Nanobody replacements against a MarR family transcriptional regulator

The nanobody covers a surface of this MarR family regulator built from helices, strands and loops, where charged side chains lie beside nonpolar ones.

Target sequence: MNDSTLCPRFEKGMKFFSQRWTALIIYQLFSGSQRFCTLESSLPVSGRLLSERLKELELEGIVERKVFPETPVRIEYSLTQKGFALEAIIRGIEEWSQEWIELEE

Starting nanobody: EVQLVESGGGLVKPGGSLRLSCAASGFAFSDSDNFWFRQAPGKEREFVSAILYDDSTMYADSVKGRFTISRDNAKNSLYLQMNSLRAEDTAVYYCVTDAFTNDRDFEYWGQGTLVTVSS

Modelled complex:
């Protein structure tokens, strides 16, 4: 590869995952498609920030947004094949956290 | 704070054309999903067309090929070009947006503009 000390693709991936809530939103979608309000209630995230993260995830091809033009309009979010490819990684972080992270009370 | 104002409705003969406009204030159409819905007398509201925040478009089968949705982000305006109009297109047409303000998908509706297709 190029004479780089850090792979640009890996650096971009790490920057993406360093954004707050991104991995946790993906985690919530492993169980299937969900409405915005369901995701918002599942995470202690503001709706504004959740909307921004979901747009970024869609742009990156990780999340699929389906619009059903009902009255009222129904919008559902689900993972793409690219999104599901992250499952082993995110569950690995979950398992590591359950073993090694201590919570303060 | 969010306002949608439709215009361009009127009386037109079958086969004619109209262009509907919707001006928005309080938010940016470029950041939202934008819709046209219509309601004929005695019927439920029905979907006509959408332009989503990523610029993809959707059309009901009944209008596909005859209607064209577009958005002008500089003017913050939504348009519906209606060609080859039929009597069945007679309805009140509503501009609808799913604006993202502070925590949830919200659905805002204009007051509507009447389109009458009649001989």
């Amino acid at each position: 590869m190029n004479d780089s000390t850090l792979c640009p693709r890996f650096e971009k991936g790490m920057k993406f995952f360093s954004q707050r809530w991104t991995a946790l939103i993906i985690y919530q979608l492993f169980s299937g498609s969900q409405r915005f309000c369901t995701l918002e209630s599942s995470l202690p995230v503001s709706g504004r920030l959740l909307s921004e993260r979901l747009k970024e995830l869609e742009l990156e091809g990780i999340v699929e947004r389906k619009v059903f033009p009902e009255t009222p309009v129904r919008i559902e979010y689900s993972l793409t094949q690219k999104g599901f490819a992250l499952e082993a990684i995110i569950r690995g972080i979950e398992e590591w956290s359950q073993e090694w992270i201590e919570l303060e009370e | 704070e969010v306002q949608l104002v439709e215009s361009g409705g009127g009386l037109v003969k079958p086969g004619g054309s109209l262009r509907l406009s919707c001006a928005a204030s309080g938010f940016a159409f470029s950041d939202s999903d934008n819709f046209w819905f219509r309601q004929a007398p005695g019927k439920e509201r029905e979907f006509v067309s959408a332009i989503l925040y990523d610029d993809s478009t959707m059309y009901a089968d009944s209008v596909k090929g005859r209607f064209t949705i577009s958005r002008d982000n500089a003017k913050n305006s939504l348009y519906l070009q209606m060609n080859s109009l039929r009597a069945e297109d007679t309805a009140v047409y509503y501009c609808v947006t799913d604006a993202f303000t502070n925590d949830r998908d919200f659905e805002y509706w204009g007051q509507g503009t009447l389109v009458t297709v009649s001989s």

Numbering runs sequentially along each chain, with no antibody scheme. The target's helices contribute F36, E40, G47, R48, S51, K55 and E58, its strands R65, V67 and I75, and its loops S46 and P69 through V73. Below, residues belong to the nanobody unless marked as the target's.

Structures and outcomes alike are computer predictions, with nothing measured in a lab. Each variant is compared with the parent sequence, meaning the best design so far, which changes only where stated.

1. Problem: Is D98W/E107I, in CDR3, affinity-enhancing, affinity-reducing or affinity-neutral? Solution: It is predicted to be roughly neutral. D98 only grazes target R65 and I75, whereas W98 rests against target V73 and I75. However, I107 gives up E107's contact with target P72 and V73, including a hydrogen bond to the latter's backbone, and framework W109 leaves target T71. Gains and losses may cancel, and the parent sequence stays.

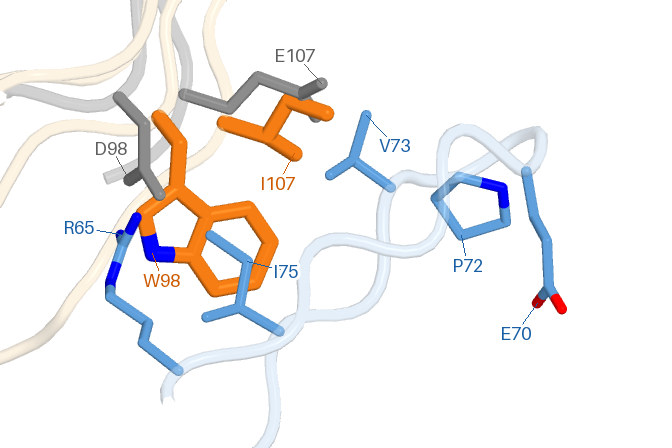
D98W/E107I near target R65, P72, V73 and I75, with old side chains gray, new ones orange and target residues blue. Throughout, dashed lines are the polar contacts of just the one model drawn; a bond that most other predictions lack is treated as absent in the text.

2. Problem: Can I order N102R/R104G/E107R, in CDR3, without worrying about losing binding? Solution: No, predicted binding drops. In the parent sequence, N102 brushes target G47 and R48, R104 brushes target F36, and E107 bonds to the target's backbone. The variant cannot be placed reliably, so its contacts are unknown. Charge reversal at 107 is one possible cause.

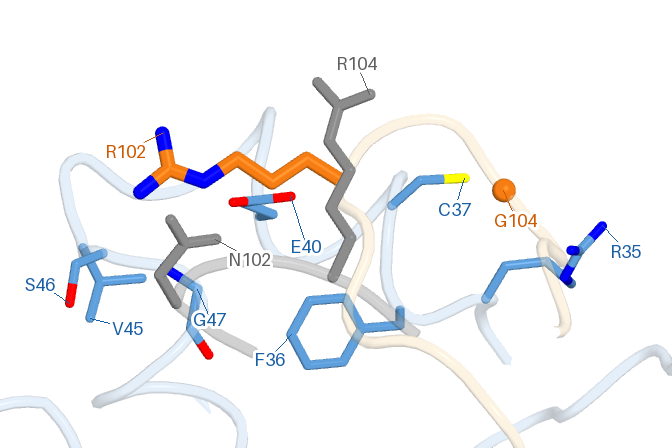
N102R/R104G overlaid on the parent's pose, near target F36, E40 and G47.

3. Problem: Tell me what D33N/R104G/D105L does to affinity for the target. Solution: It lowers predicted affinity, and the binding arrangement becomes uncertain. D33, in CDR1, forms a salt bridge with target R65 that neutral asparagine cannot reproduce. That may matter, but R104 and D105, both beside target F36, change too.

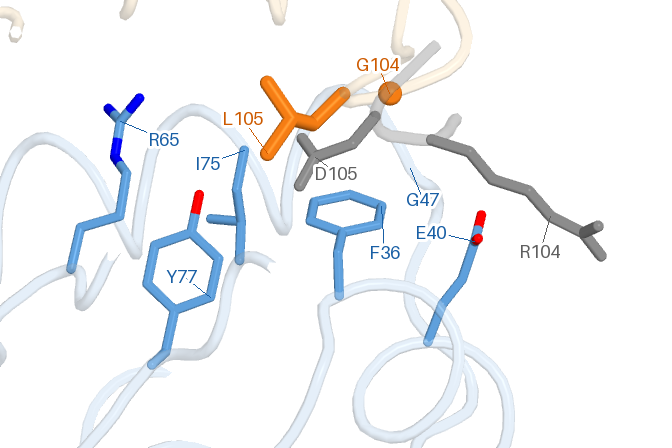
R104G/D105L, with target residues including F36, E40 and R65.

4. Problem: Categorise D33P/F100L/E107D as enhancing, reducing or neutral for affinity. Solution: Reducing, by prediction, with no dependable complex to inspect. Proline removes the charge paired with target R65, leucine replaces the CDR3 ring lying against target S51, and aspartate shortens the side chain reaching target V73. Any of these could contribute.

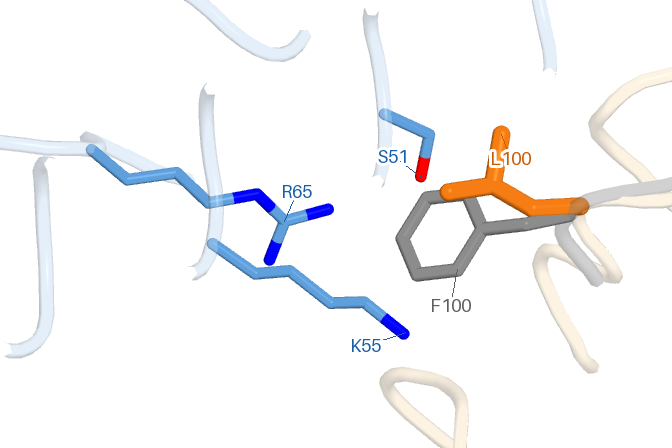
F100L overlaid on the parent's pose, with target S51, K55 and R65.

5. Problem: Can I order D33Q/R104M and expect to keep binding? Solution: No, binding is expected to fall, and the nanobody's placement is unresolved. Glutamine is polar but lacks the charge to pair with target R65. Since R104 only skims target F36, position 33 is the likelier cause, though it is not isolated here.

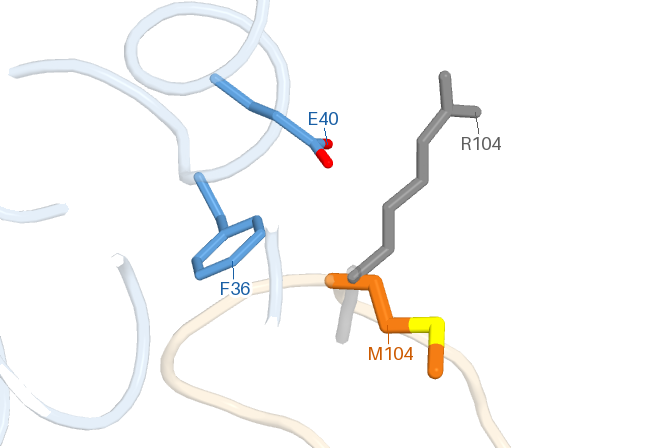
R104M overlaid on the parent's pose, near target F36 and E40.

6. Problem: What does T101G/D105L, in CDR3, do to affinity? Solution: It raises predicted affinity, and this variant becomes the parent sequence. T101 has no lasting contact, while the backbone of G101 hydrogen-bonds to target R65 and Y77. L105 lacks D105's contact with target F36, and framework F37 leaves target E70. Glycine's flexibility may help, as may shedding an acid beside a nonpolar ring, but neither replacement can be credited alone.

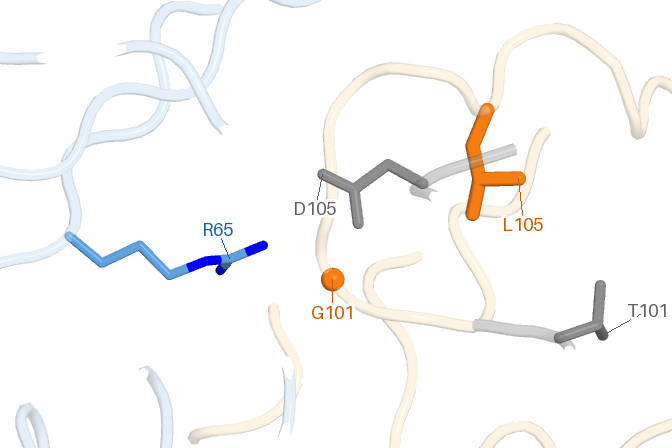
T101G/D105L with target R65, the old binder overlaid on the new pose.

7. Problem: Is G101S/R104K/F106Y, in CDR3, enhancing, reducing or neutral? Solution: It is computed to enhance affinity and becomes the parent sequence. None of the new residues touches the target consistently, and both G101's hydrogen bonds and the parent's salt bridge from R104 to target E40 disappear. Instead, D103 meets target S46 and bonds to the backbone of target G47, while L105 settles against target F36. The benefit may be indirect, through a rearranged loop.

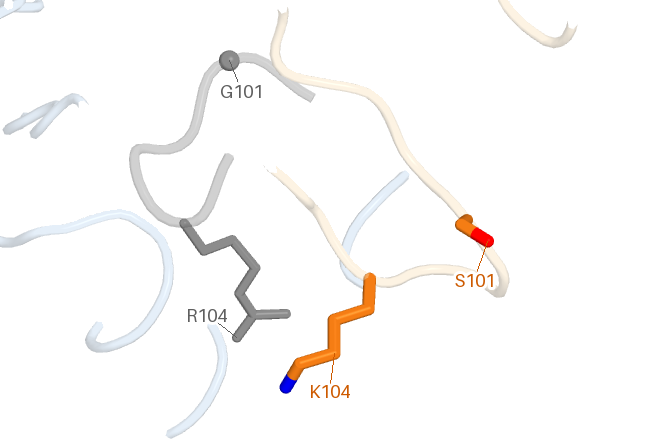
G101S/R104K, the old binder overlaid on the new pose, with no target residue close enough to draw.

8. Problem: Can I order F35I, in CDR1, without risking binding? Solution: No, predicted binding drops sharply. F35 spans target V67 and V73. Isoleucine is also hydrophobic, but is shorter and branched, and probably cannot cover both valines. No trustworthy placement emerges to confirm this.

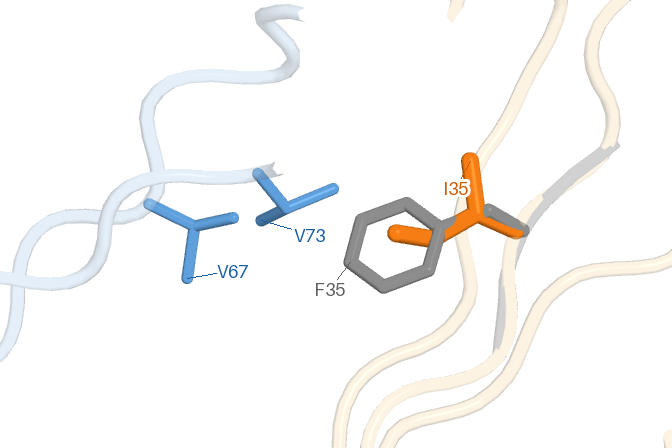
F35I overlaid on the parent's pose, beside target V67 and V73.

9. Problem: Tell me how D33Y/F100Y/D103E affects affinity. Solution: It lowers modelled affinity greatly and leaves the complex uncertain. In the parent sequence, D33 pairs with target R65, F100 nestles among target F36, G47, R48 and S51, and D103 bonds to the backbone of target G47 and R48. The lost charge, the added hydroxyl at 100 or the longer acid could each disturb this fit.

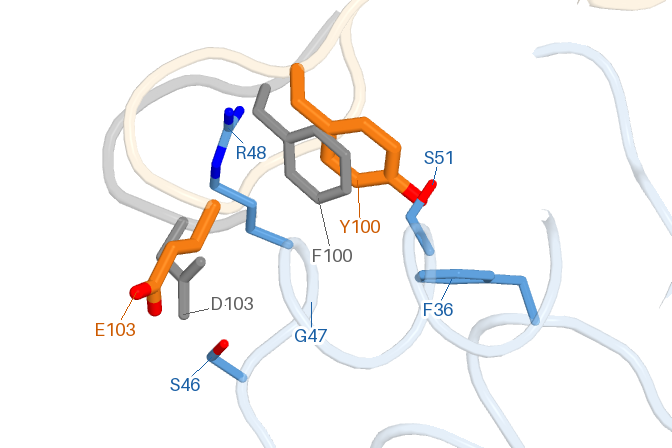
F100Y/D103E with target F36, S46, G47, R48 and S51.

10. Problem: Categorise F35T/Y53F as enhancing, reducing or neutral. Solution: Strongly affinity-reducing in the prediction, with no reliable binding geometry. Threonine offers target V67 and V73 much less nonpolar surface. Y53, in CDR2, lies along target K55 and R65 and hydrogen-bonds to target E58, a bond that phenylalanine's side chain cannot make. The two effects cannot be separated.

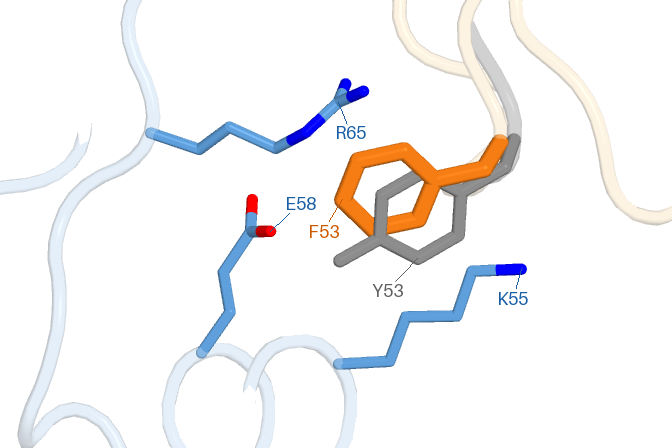
Y53F overlaid on the parent's pose, near target K55, E58 and R65.

11. Problem: Can I order M58W, in CDR2, without losing binding? Solution: No, a large drop is predicted. Flexible methionine fits against target V67 and P69. A rigid indole may be too bulky there, although the variant's position is too uncertain to show a clash.

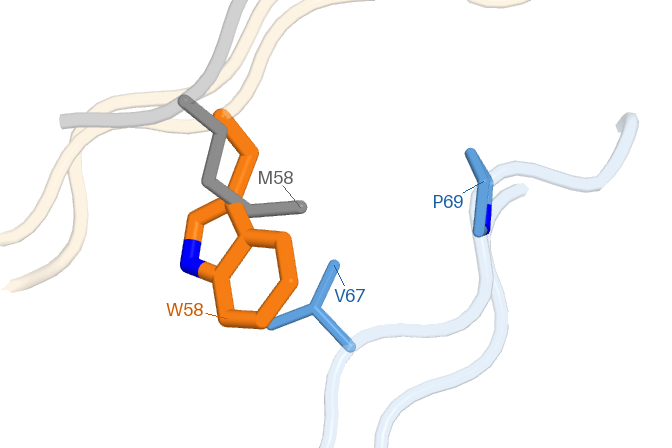
M58W beside target V67 and P69.

12. Problem: What does D98L do to affinity? Solution: It raises computed affinity, and this variant becomes the parent sequence. Where aspartate makes only glancing contact with target R65 and I75, leucine sits against target V73 and I75, plausibly a better match for that nonpolar patch. Tryptophan reaches the same pair in variant 1, where E107I may mask a benefit. Elsewhere, D103 rearranges its contacts with target G47 and R48, and M58 leaves target V67.

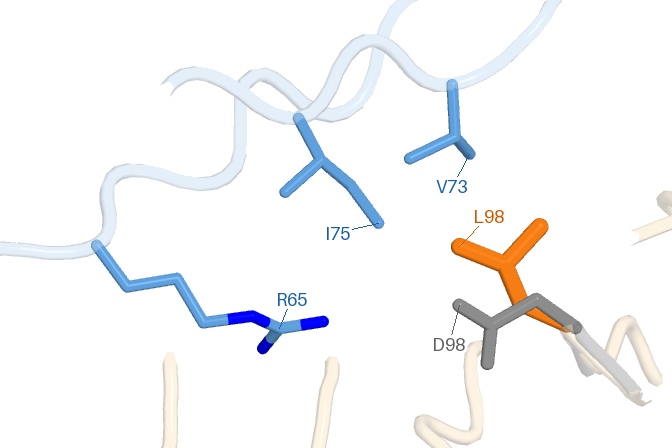
D98L with target R65, V73 and I75.

13. Problem: Is D33N alone enhancing, reducing or neutral? Solution: It is predicted to reduce affinity. The salt bridge gives way to faint contact with target R65 and I75. Because asparagine is close to aspartate in size, the missing charge is the likely cause. D54, in CDR2, now pairs with target R65 but apparently does not compensate.

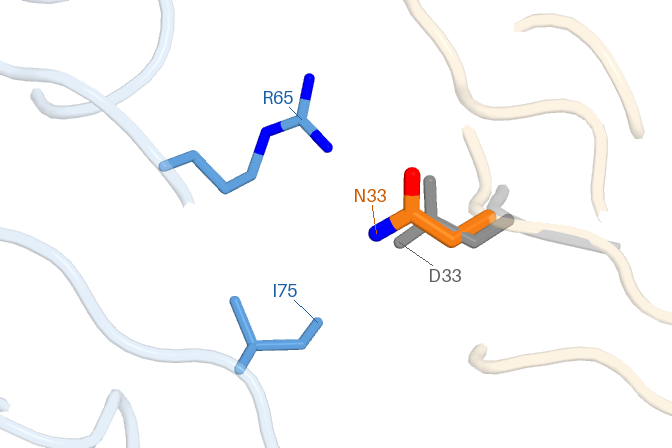
D33N near target R65 and I75.

14. Problem: Can I order D33Y alone and keep binding? Solution: No, expected binding falls steeply. Tyrosine contacts target R65, V67 and I75 and hydrogen-bonds to target Y77, while D54 pairs with target R65. Yet D33's salt bridge is gone and F37 loses target V73. The added contacts seem a poor substitute for a compact, well-placed charge.

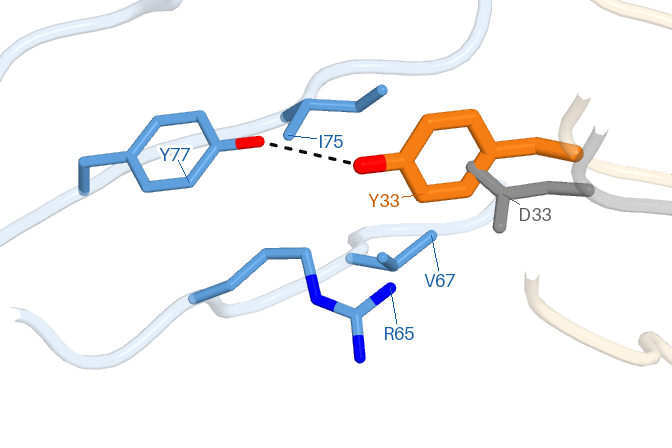
D33Y among target R65, V67, I75 and Y77.

15. Problem: Tell me what D31N/D33E/L52F does to affinity. Solution: It lowers predicted affinity severely. Position 31, in CDR1, grazes target K55 either way. E33 keeps the charge but loses the salt bridge, merely brushing target I75. In CDR2, F52 retains leucine's contact with target V67 and also reaches target R65. Glutamate may be too long, or the new ring may crowd the arginine.

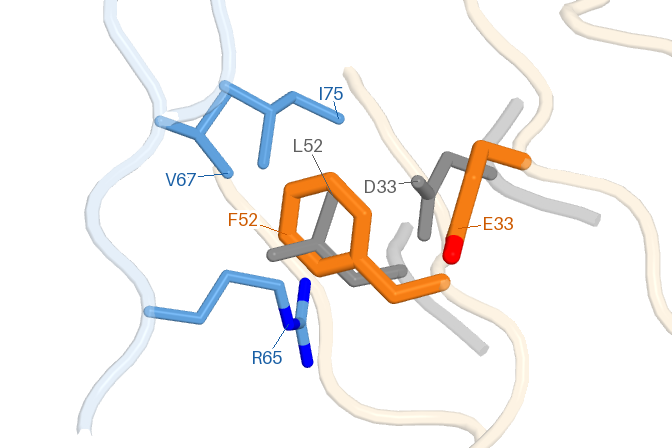
D33E/L52F with target R65, V67 and I75.

16. Problem: With L98 now in the parent sequence, is F35I enhancing, reducing or neutral? Solution: Reducing, according to the prediction. I35 keeps contact with target V73 but loses target V67, supporting the inference that the ring's breadth is needed to span both.

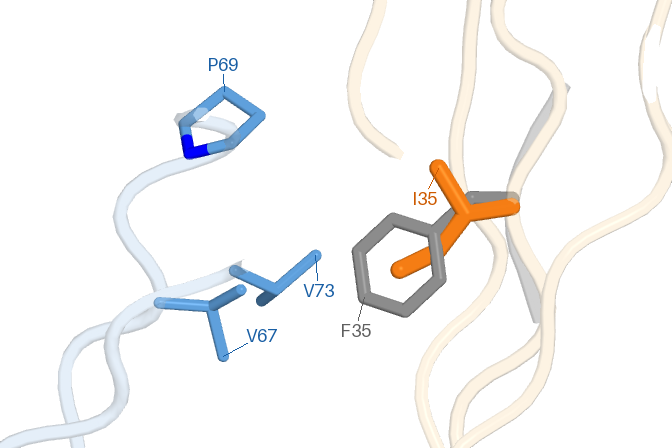
F35I near target V67, P69 and V73.

17. Problem: Can I order L52V without worrying about binding? Solution: No, modelled binding drops. Both side chains touch target V67, so the contacts do not explain the loss. The shorter valine may simply fill the space less well.

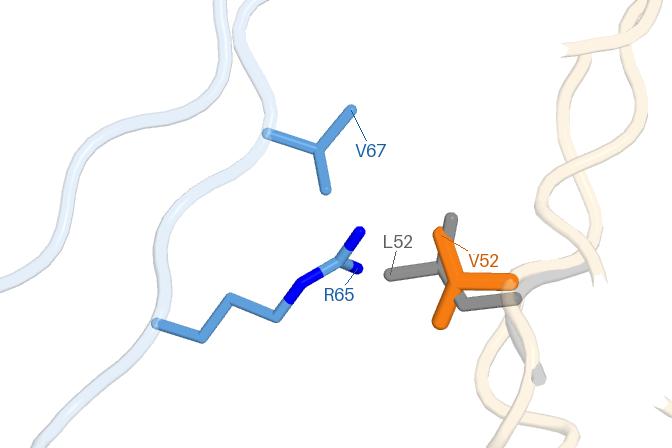
L52V beside target R65 and V67.

The best design overall is variant 12, which carries D98L/T101S/R104K/D105L/F106Y relative to the start. It is predicted to bind far better than the starting nanobody, and its interface is modelled with confidence.

Final nanobody: EVQLVESGGGLVKPGGSLRLSCAASGFAFSDSDNFWFRQAPGKEREFVSAILYDDSTMYADSVKGRFTISRDNAKNSLYLQMNSLRAEDTAVYYCVTLAFSNDKLYEYWGQGTLVTVSS

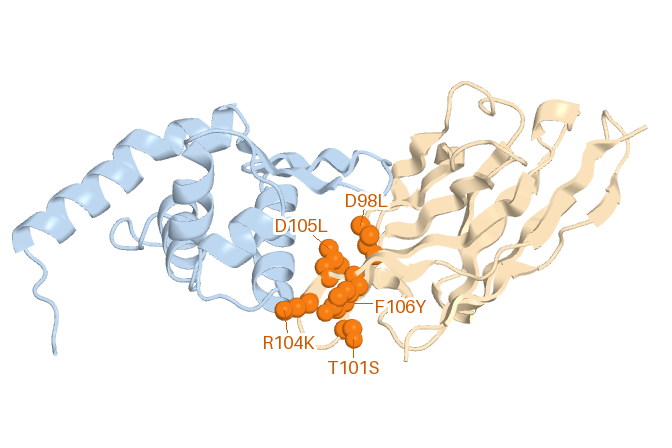
The whole final complex, with the target pale blue, the binder pale orange and side chains that differ from the start as orange spheres.

Against this target, the predictions favor a hydrophobic cover over the strands and adjoining loop, held beside precisely placed polar groups. The cover uses an aromatic ring at 35 across target V67 and V73, leucine at 98 against target V73 and I75, and leucine at 52 against target V67. Flexible M58 joins framework F37 and F47 at target P69.

Among the polar groups, the clearest preference is aspartate at 33, paired with target R65. The favored design also keeps Y53 bonded to target E58, E107 bonded to the backbone of target V73, and F100 and D103 against the helix bearing target G47 and R48. Those four are changed only in combinations, so their individual importance is less certain, as is that of S101, K104, L105 and Y106.

The predictions argue against neutral or bulky residues at 33, smaller side chains at 35 and 52, and tryptophan at 58. Even a replacement that looks conservative, or adds contacts, can weaken predicted binding here.